Reading a minibinder interface on Amidohydrolase 2

The surface in question belongs to Amidohydrolase 2 from Terriglobia. It is a patch of helices and neighbouring loops, where aromatic rings, prolines and aliphatic side chains lie among polar and charged ones. The design offered to it is a minibinder of 94 residues.

Target sequence: MRIDSHHSFSERYPLEHLASILARNRFAGSVLVAQAFMPVLSLDFIRAIIPPFEPHLLDEYQRHPKFRGVCHSFTSEIPDSLGELERRGIPLDADAELILIRRIAERFPALRIVIDHLGGPPKGDWAHDLEMAAESPQVFCKLSGLARFQPSPRPYVQHALAVFGPRRLMFGSDWPACLPEFTWKASLAAFTQAIGPQTIEVREELLGGTAARFYGLGDKLE

Starting binder: MTDEDFDRIIEQIKDLEEDYDKEGAKLIIKFMKHMKKAKKEAEEEGNEDDYDFLDEVSDKLDKILELKPFPGNKGTAGMFKDLIDFVRDYLKRN

All structures and binding changes here are computational predictions, and none is confirmed by measurement. Each round makes one or more replacements in the parent, meaning the best binder so far, and compares the variant with it.

Rank Ala25→Gly, in the binder's first helix, against the starting design: which binds more strongly?

Result: The starting design is predicted to bind more strongly and remains the parent. Neither version can be placed reliably on the target, so contacts cannot explain the difference. Glycine generally stabilizes a helix less than alanine does, which may be a cost in this background.

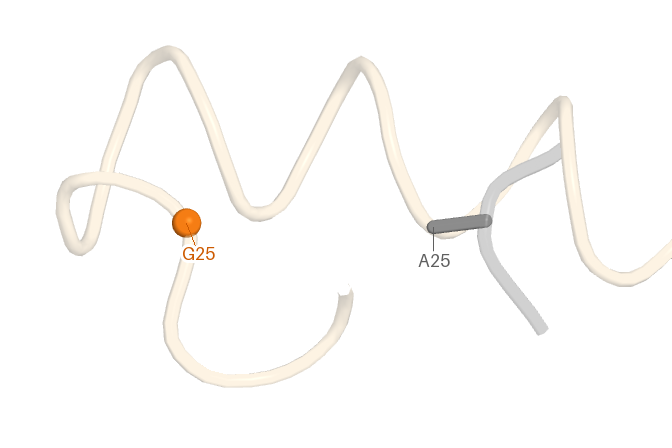
Ala25→Gly, with the old binder laid onto the new pose and no target residue near enough to draw; close-ups show old side chains in gray, new ones in orange and target residues in blue. Dashes in these pictures mark polar contacts in a single prediction; some don't hold up in repeat predictions, and the text doesn't count them.

True or false: Lys37→Arg, also in the first helix, makes the design a weaker binder?

Result: True, predicted binding weakens, and the parent stays. The positive charge is preserved, though arginine spreads it over a broader, flatter group. With no dependable model of either complex, the cause is unclear.

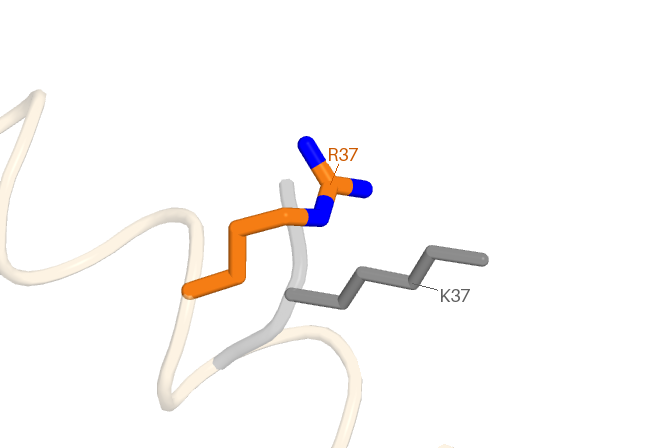
Lys37→Arg, with the old binder laid onto the new pose and no target residue close by.

In which direction does Lys14→Glu push binding?

Result: Downward, by the computation, so the replacement is dropped. It reverses a charge on the first helix, but the binder has no settled position before or after, and the loss cannot be traced to a partner on the target.

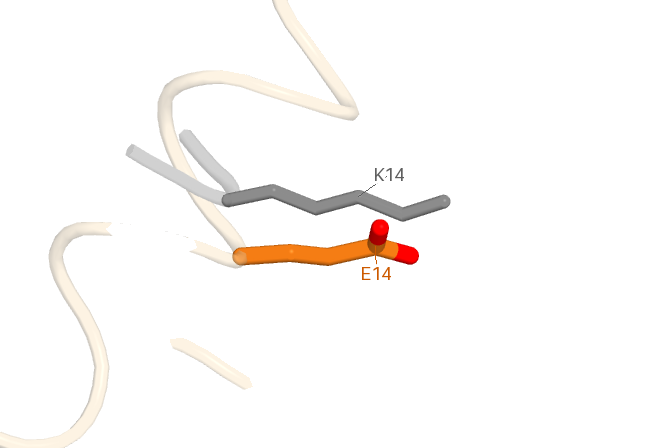
Lys14→Glu, with the old binder overlaid on the new pose and no target residue within drawing range.

Suppose Ser58→Trp, Leu65→Arg and Pro69→Val enter the second helix together: what happens to binding?

Result: Modelled binding decreases, and the starting design remains the parent. The variant adds a bulky ring, trades a hydrophobic side chain for a charged one and removes proline's backbone constraint. Its placement is still uncertain, and the three effects cannot be separated.

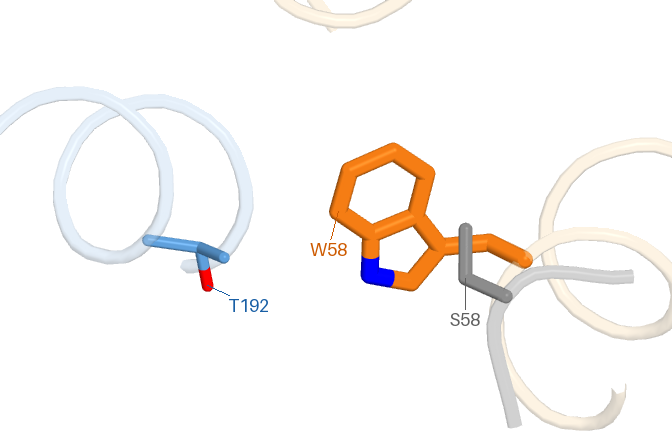
Ser58→Trp near target Thr192, with the old binder laid onto the new pose.

Would you call the first-helix combination of Gln12→Leu, Asp19→Asn and Ala25→Gly a gain or a loss?

Result: A large predicted gain, and this variant becomes the parent. The binder now takes a defined position on the target. Its Gly25 just grazes target Pro14 and Glu16, while its Leu12 and Asn19 make no lasting contact.

Losing a methyl group at binder position 25 might let the helix approach more closely, while the other replacements might act through the fold or overall charge. Yet Ala25→Gly alone is unfavorable in the first round, so any benefit from glycine depends on its company. The credit belongs to the set.

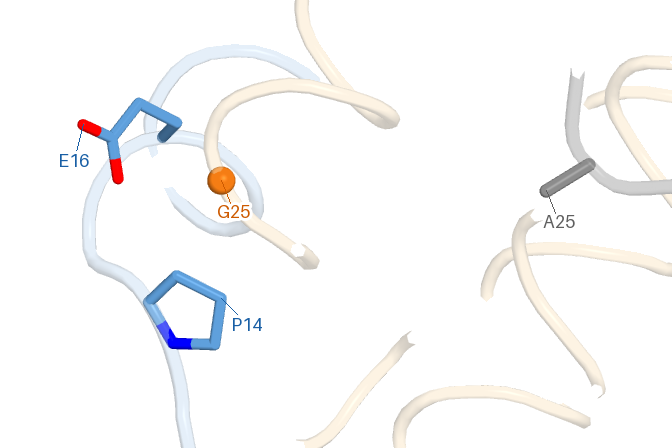
Ala25→Gly beside target Pro14 and Glu16, with the old binder laid onto the new pose.

Rank the variant carrying Gly24→Ile, Asp59→Glu and Leu65→Arg against the parent: which binds more strongly?

Result: The parent, by a wide predicted margin, so it stays. In the parent, Gly24 of the first helix brushes target Pro14. On the second helix, Asp59 forms salt bridges with target Arg24 and Lys185, and Leu65 rests against target His17. The variant has no reliable placement. Crowding by isoleucine, the longer reach of glutamate or a charge beside the histidine could each contribute.

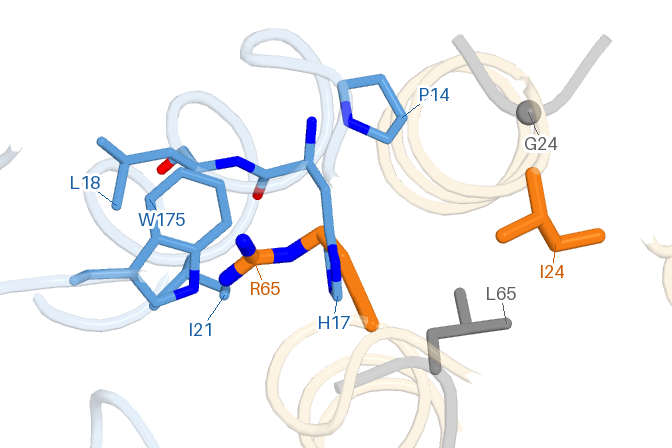
Leu65→Arg and Gly24→Ile with target Pro14, His17, Leu18, Ile21 and Trp175, the variant laid onto the parent's pose.

True or false: Ile28→Phe, Asp55→Ser and Asp62→Ala together weaken binding?

Result: True, computed binding is far weaker, and the set is discarded. The parent's Ile28, on the first helix, lies against target His17. Its second-helix Asp55 and Asp62 both pair with the charge of target Arg24; Asp55 adds a backbone hydrogen bond to that arginine, and Asp62 hydrogen-bonds to the histidine.

The variant no longer settles into a clear position. Removing acids from around a positive side chain is a plausible cause, though the larger ring at binder position 28 may matter too.

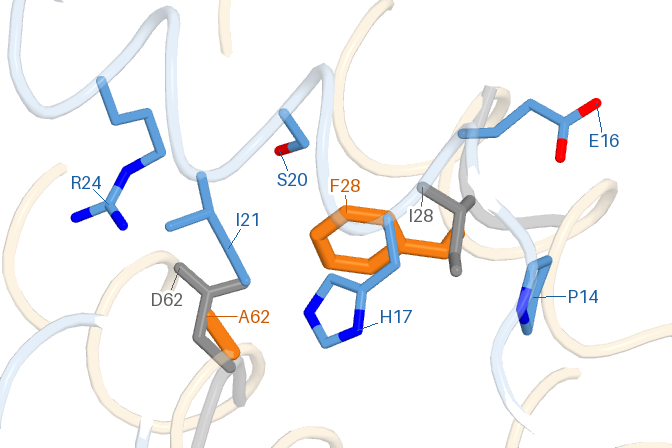
Ile28→Phe and Asp62→Ala among target residues including His17, Ser20, Ile21 and Arg24, the variant laid onto the parent's pose.

In which direction does Ile28→Tyr, by itself, push binding?

Result: Sharply downward in the prediction, so isoleucine stays. The tyrosine keeps the contact with target His17 and also touches and hydrogen-bonds to target Ser20. Elsewhere, however, binder Tyr20 leaves target Pro14, and target His17 loses both its hydrogen bond with binder Asp62 and its contact with binder Leu65. The large ring seems to gain its new interactions by unseating its neighbours, a reminder to judge a hydrogen bond by what happens around it.

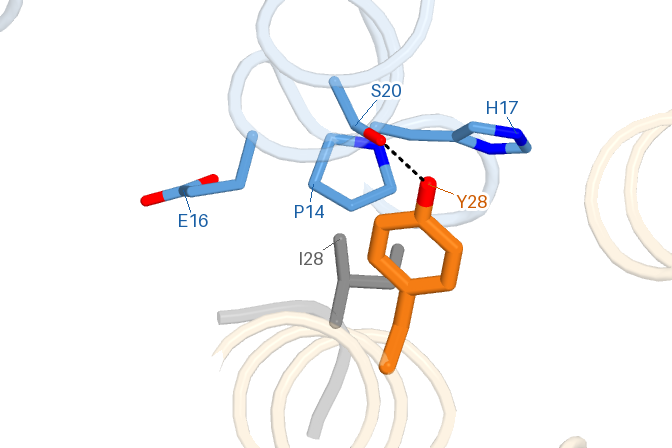
Ile28→Tyr with target Pro14, Glu16, His17 and Ser20.

If Ile29→Val is introduced next door, what happens to binding?

Result: Predicted binding stays about the same, and the parent is retained. Both side chains lean on target Glu16. Valine has the same branched base with one carbon fewer, which suggests that the extra carbon contributes little here.

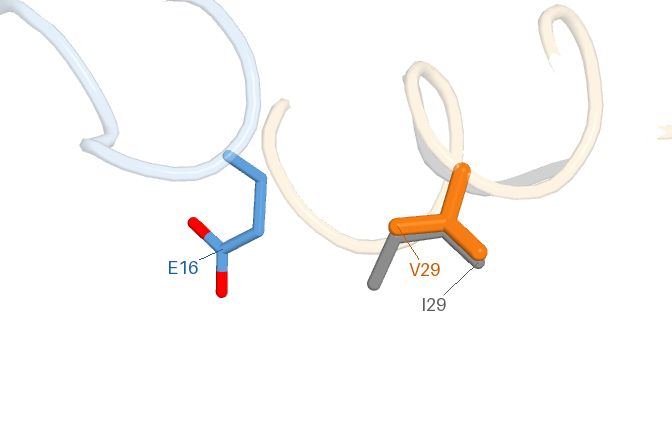
Ile29→Val beside target Glu16.

Is Pro71→Leu, in the binder's second helix, a gain or a loss in your view?

Result: A predicted gain, and the variant becomes the parent. Neither proline nor leucine holds a steady contact with the target. The difference appears on the first helix, where binder Tyr20 now nestles against target Tyr13 and His17 and hydrogen-bonds to the latter. Replacing a rigid proline may let the binder adjust so that this tyrosine seats better, although the contacts do not reveal how the effect travels.

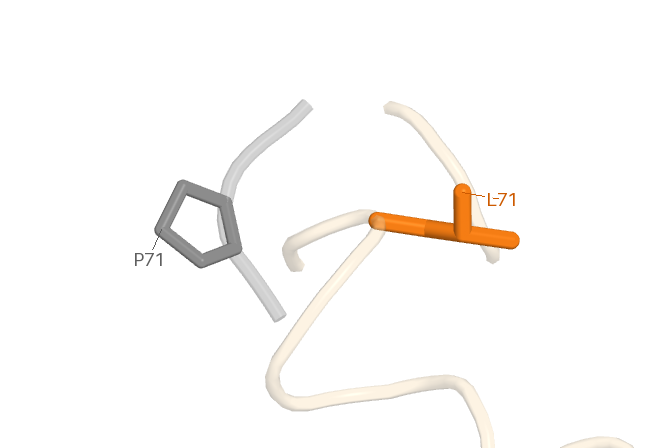
Pro71→Leu, with the old binder laid onto the new pose and no target residue near enough to show.

Rank the combination of Leu12→Gln, Gly25→Ala and Ser58→Ala against the parent: which holds the target more strongly?

Result: The parent is predicted to be far stronger and is kept. Binder position 12 has no lasting contact either way, and position 58 meets target Arg24 as either serine or alanine. Binder Ala25 lacks glycine's light touch on target Pro14 and Glu16.

Meanwhile, binder Tyr20 loses its contacts with target Tyr13 and Pro14 and its hydrogen bond to target His17. Binder Arg8 gains a hydrogen bond to target Ser20 but comes near the like charge of target Arg24. This suggests a shifted first helix. Two of the replacements undo part of the earlier successful set, but no single one can be blamed.

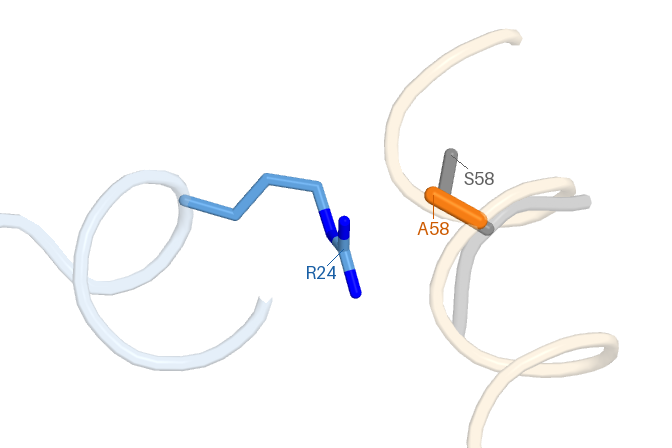
Ser58→Ala beside target Arg24.

True or false: Asp59→Trp weakens the binder's hold?

Result: True, modelled binding is weaker, so aspartate stays. Tryptophan still lies along target Lys185 but cannot form the salt bridges to that lysine and target Arg24. Binder Ile28 and Ile29 gain contact with target Pro14, and binder Met32 with target His17, while binder Tyr20 loses the same interactions as in the previous round. The added nonpolar contact apparently fails to repay the lost charge pairing and the disturbed tyrosine.

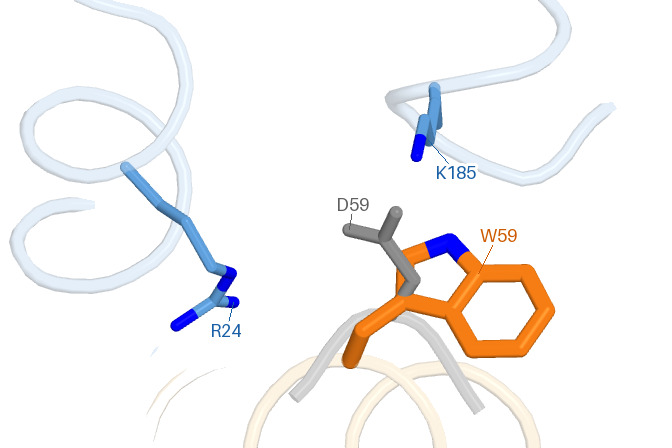
Asp59→Trp with target Arg24 and Lys185.

Which way does Arg8→Lys, early in the first helix, move binding?

Result: Hardly anywhere, according to the prediction, and the parent is unchanged. Neither side chain engages the target steadily, and both are positive, so the interface probably sees little difference.

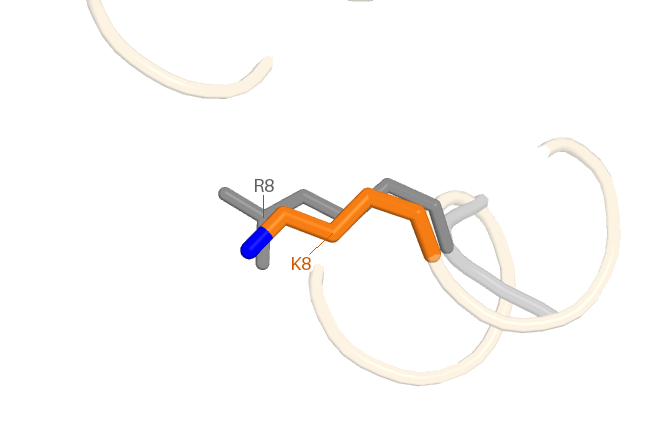
Arg8→Lys, with no target residue close enough to draw.

Suppose Ile28→Thr, Asp62→Asn and Glu66→Ser are made together: what happens to binding?

Result: Expected binding falls steeply, and none is carried forward. In the parent, Ile28 and Asp62 both engage target His17, and Asp62 also touches target Ile21 and pairs with target Arg24. Binder Glu66, on the second helix, lies against target Leu179 and Thr183. It also hydrogen-bonds to target Trp175, to the backbone of target Trp184 and, through its own backbone, to target Tyr13.

The variant cannot be positioned with confidence. Serine is probably too short to do glutamate's work, asparagine lacks the charge, and threonine offers less nonpolar surface, but their shares of the loss are unknown.

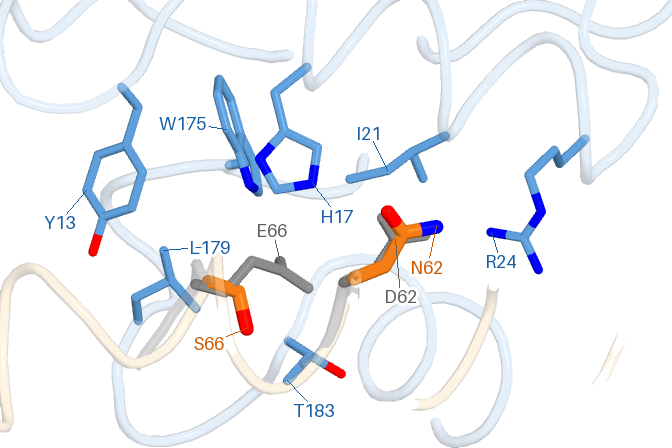
Glu66→Ser and Asp62→Asn with target Tyr13, His17, Ile21, Arg24, Trp175, Leu179 and Thr183, the variant laid onto the parent's pose.

Would you judge Asp59→Ala, Leu65→Ile and Phe70→Ile, all in the second helix, a gain or a loss?

Result: A large predicted loss, so the parent stands. There, Asp59 bridges target Arg24 and Lys185, Leu65 meets target His17, and Phe70 covers target Leu179 and Pro180. No trustworthy complex emerges for the variant. Losing the acid fits the setback seen with Asp59→Trp, and the isoleucines, though hydrophobic, may have unsuitable shapes. This round cannot distinguish those causes.

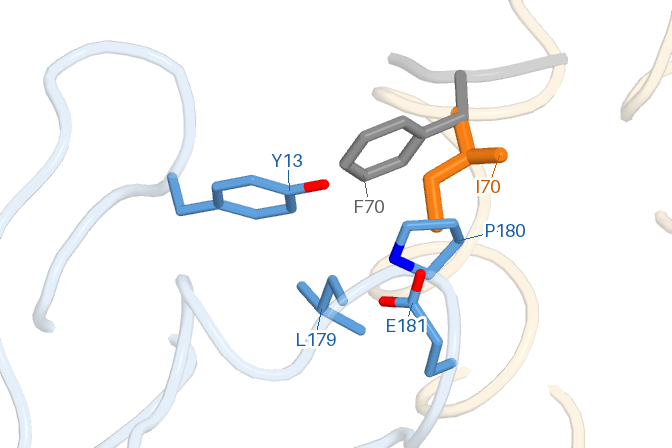
Phe70→Ile with target Tyr13, Leu179, Pro180 and Glu181, the variant laid onto the parent's pose.

Rank Ile28→Ala against the parent: which binds more strongly?

Result: The parent is computed to bind far more strongly and is retained. Alanine still reaches target His17, but binder Tyr20 parts from target Tyr13, and binder Pro69 loses its backbone hydrogen bond to target Arg12. Since both alanine and tyrosine fare badly at binder position 28, isoleucine may act as a spacer whose size keeps the rest of the interface aligned.

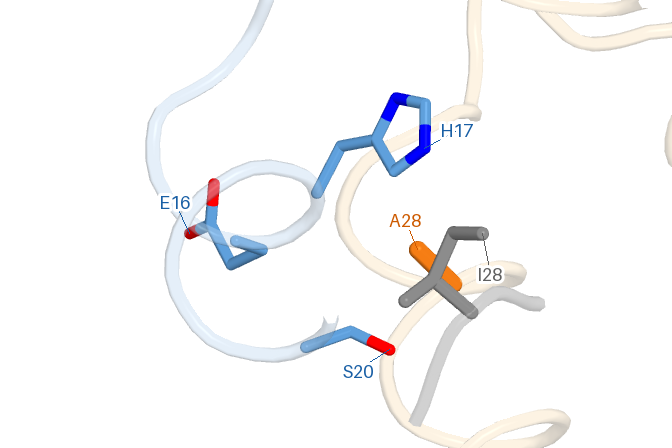
Ile28→Ala with target Glu16, His17 and Ser20.

The best design overall carries Gln12→Leu, Asp19→Asn, Ala25→Gly and Pro71→Leu. It is predicted to bind far better than the starting design, and its interface is modelled with confidence.

Final binder: MTDEDFDRIIELIKDLEENYDKEGGKLIIKFMKHMKKAKKEAEEEGNEDDYDFLDEVSDKLDKILELKPFLGNKGTAGMFKDLIDFVRDYLKRN

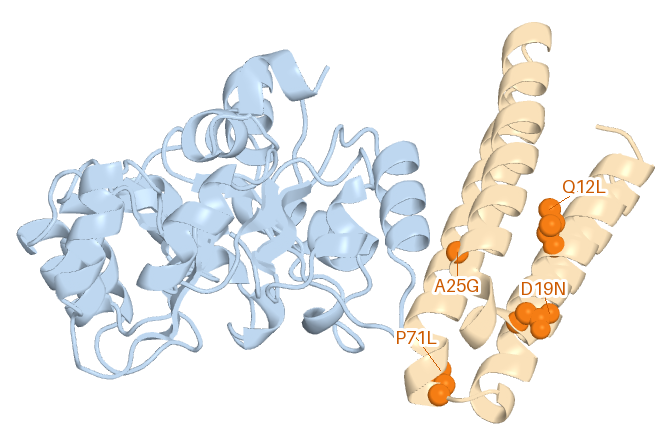
The whole final complex, with the target in pale blue, the binder in pale orange and side chains that differ from the start as orange spheres.

What, then, does this target want? On the binder's first helix, the predictions favor an aromatic Tyr20 seated against target Tyr13, Pro14 and His17, and a medium-sized, branched hydrophobic residue at position 28. Position 29 accepts isoleucine or valine. On the second helix, they favor acids at 59 and 62 facing target Arg24, with 59 also reaching target Lys185, and a long glutamate at 66 near target Trp175. Hydrophobic Leu65 and Phe70 complete that face of the binder. Among these positions, only 28, 29 and 59 are tested singly; the rest are inferred from contacts or grouped replacements.

The predictions also favor keeping binder Leu12, Asn19 and Gly25 as a set, together with Leu71, although these scarcely touch the target. They weigh against making position 28 much larger or smaller, stripping the acids from the second helix, and accepting new contacts that unseat binder Tyr20.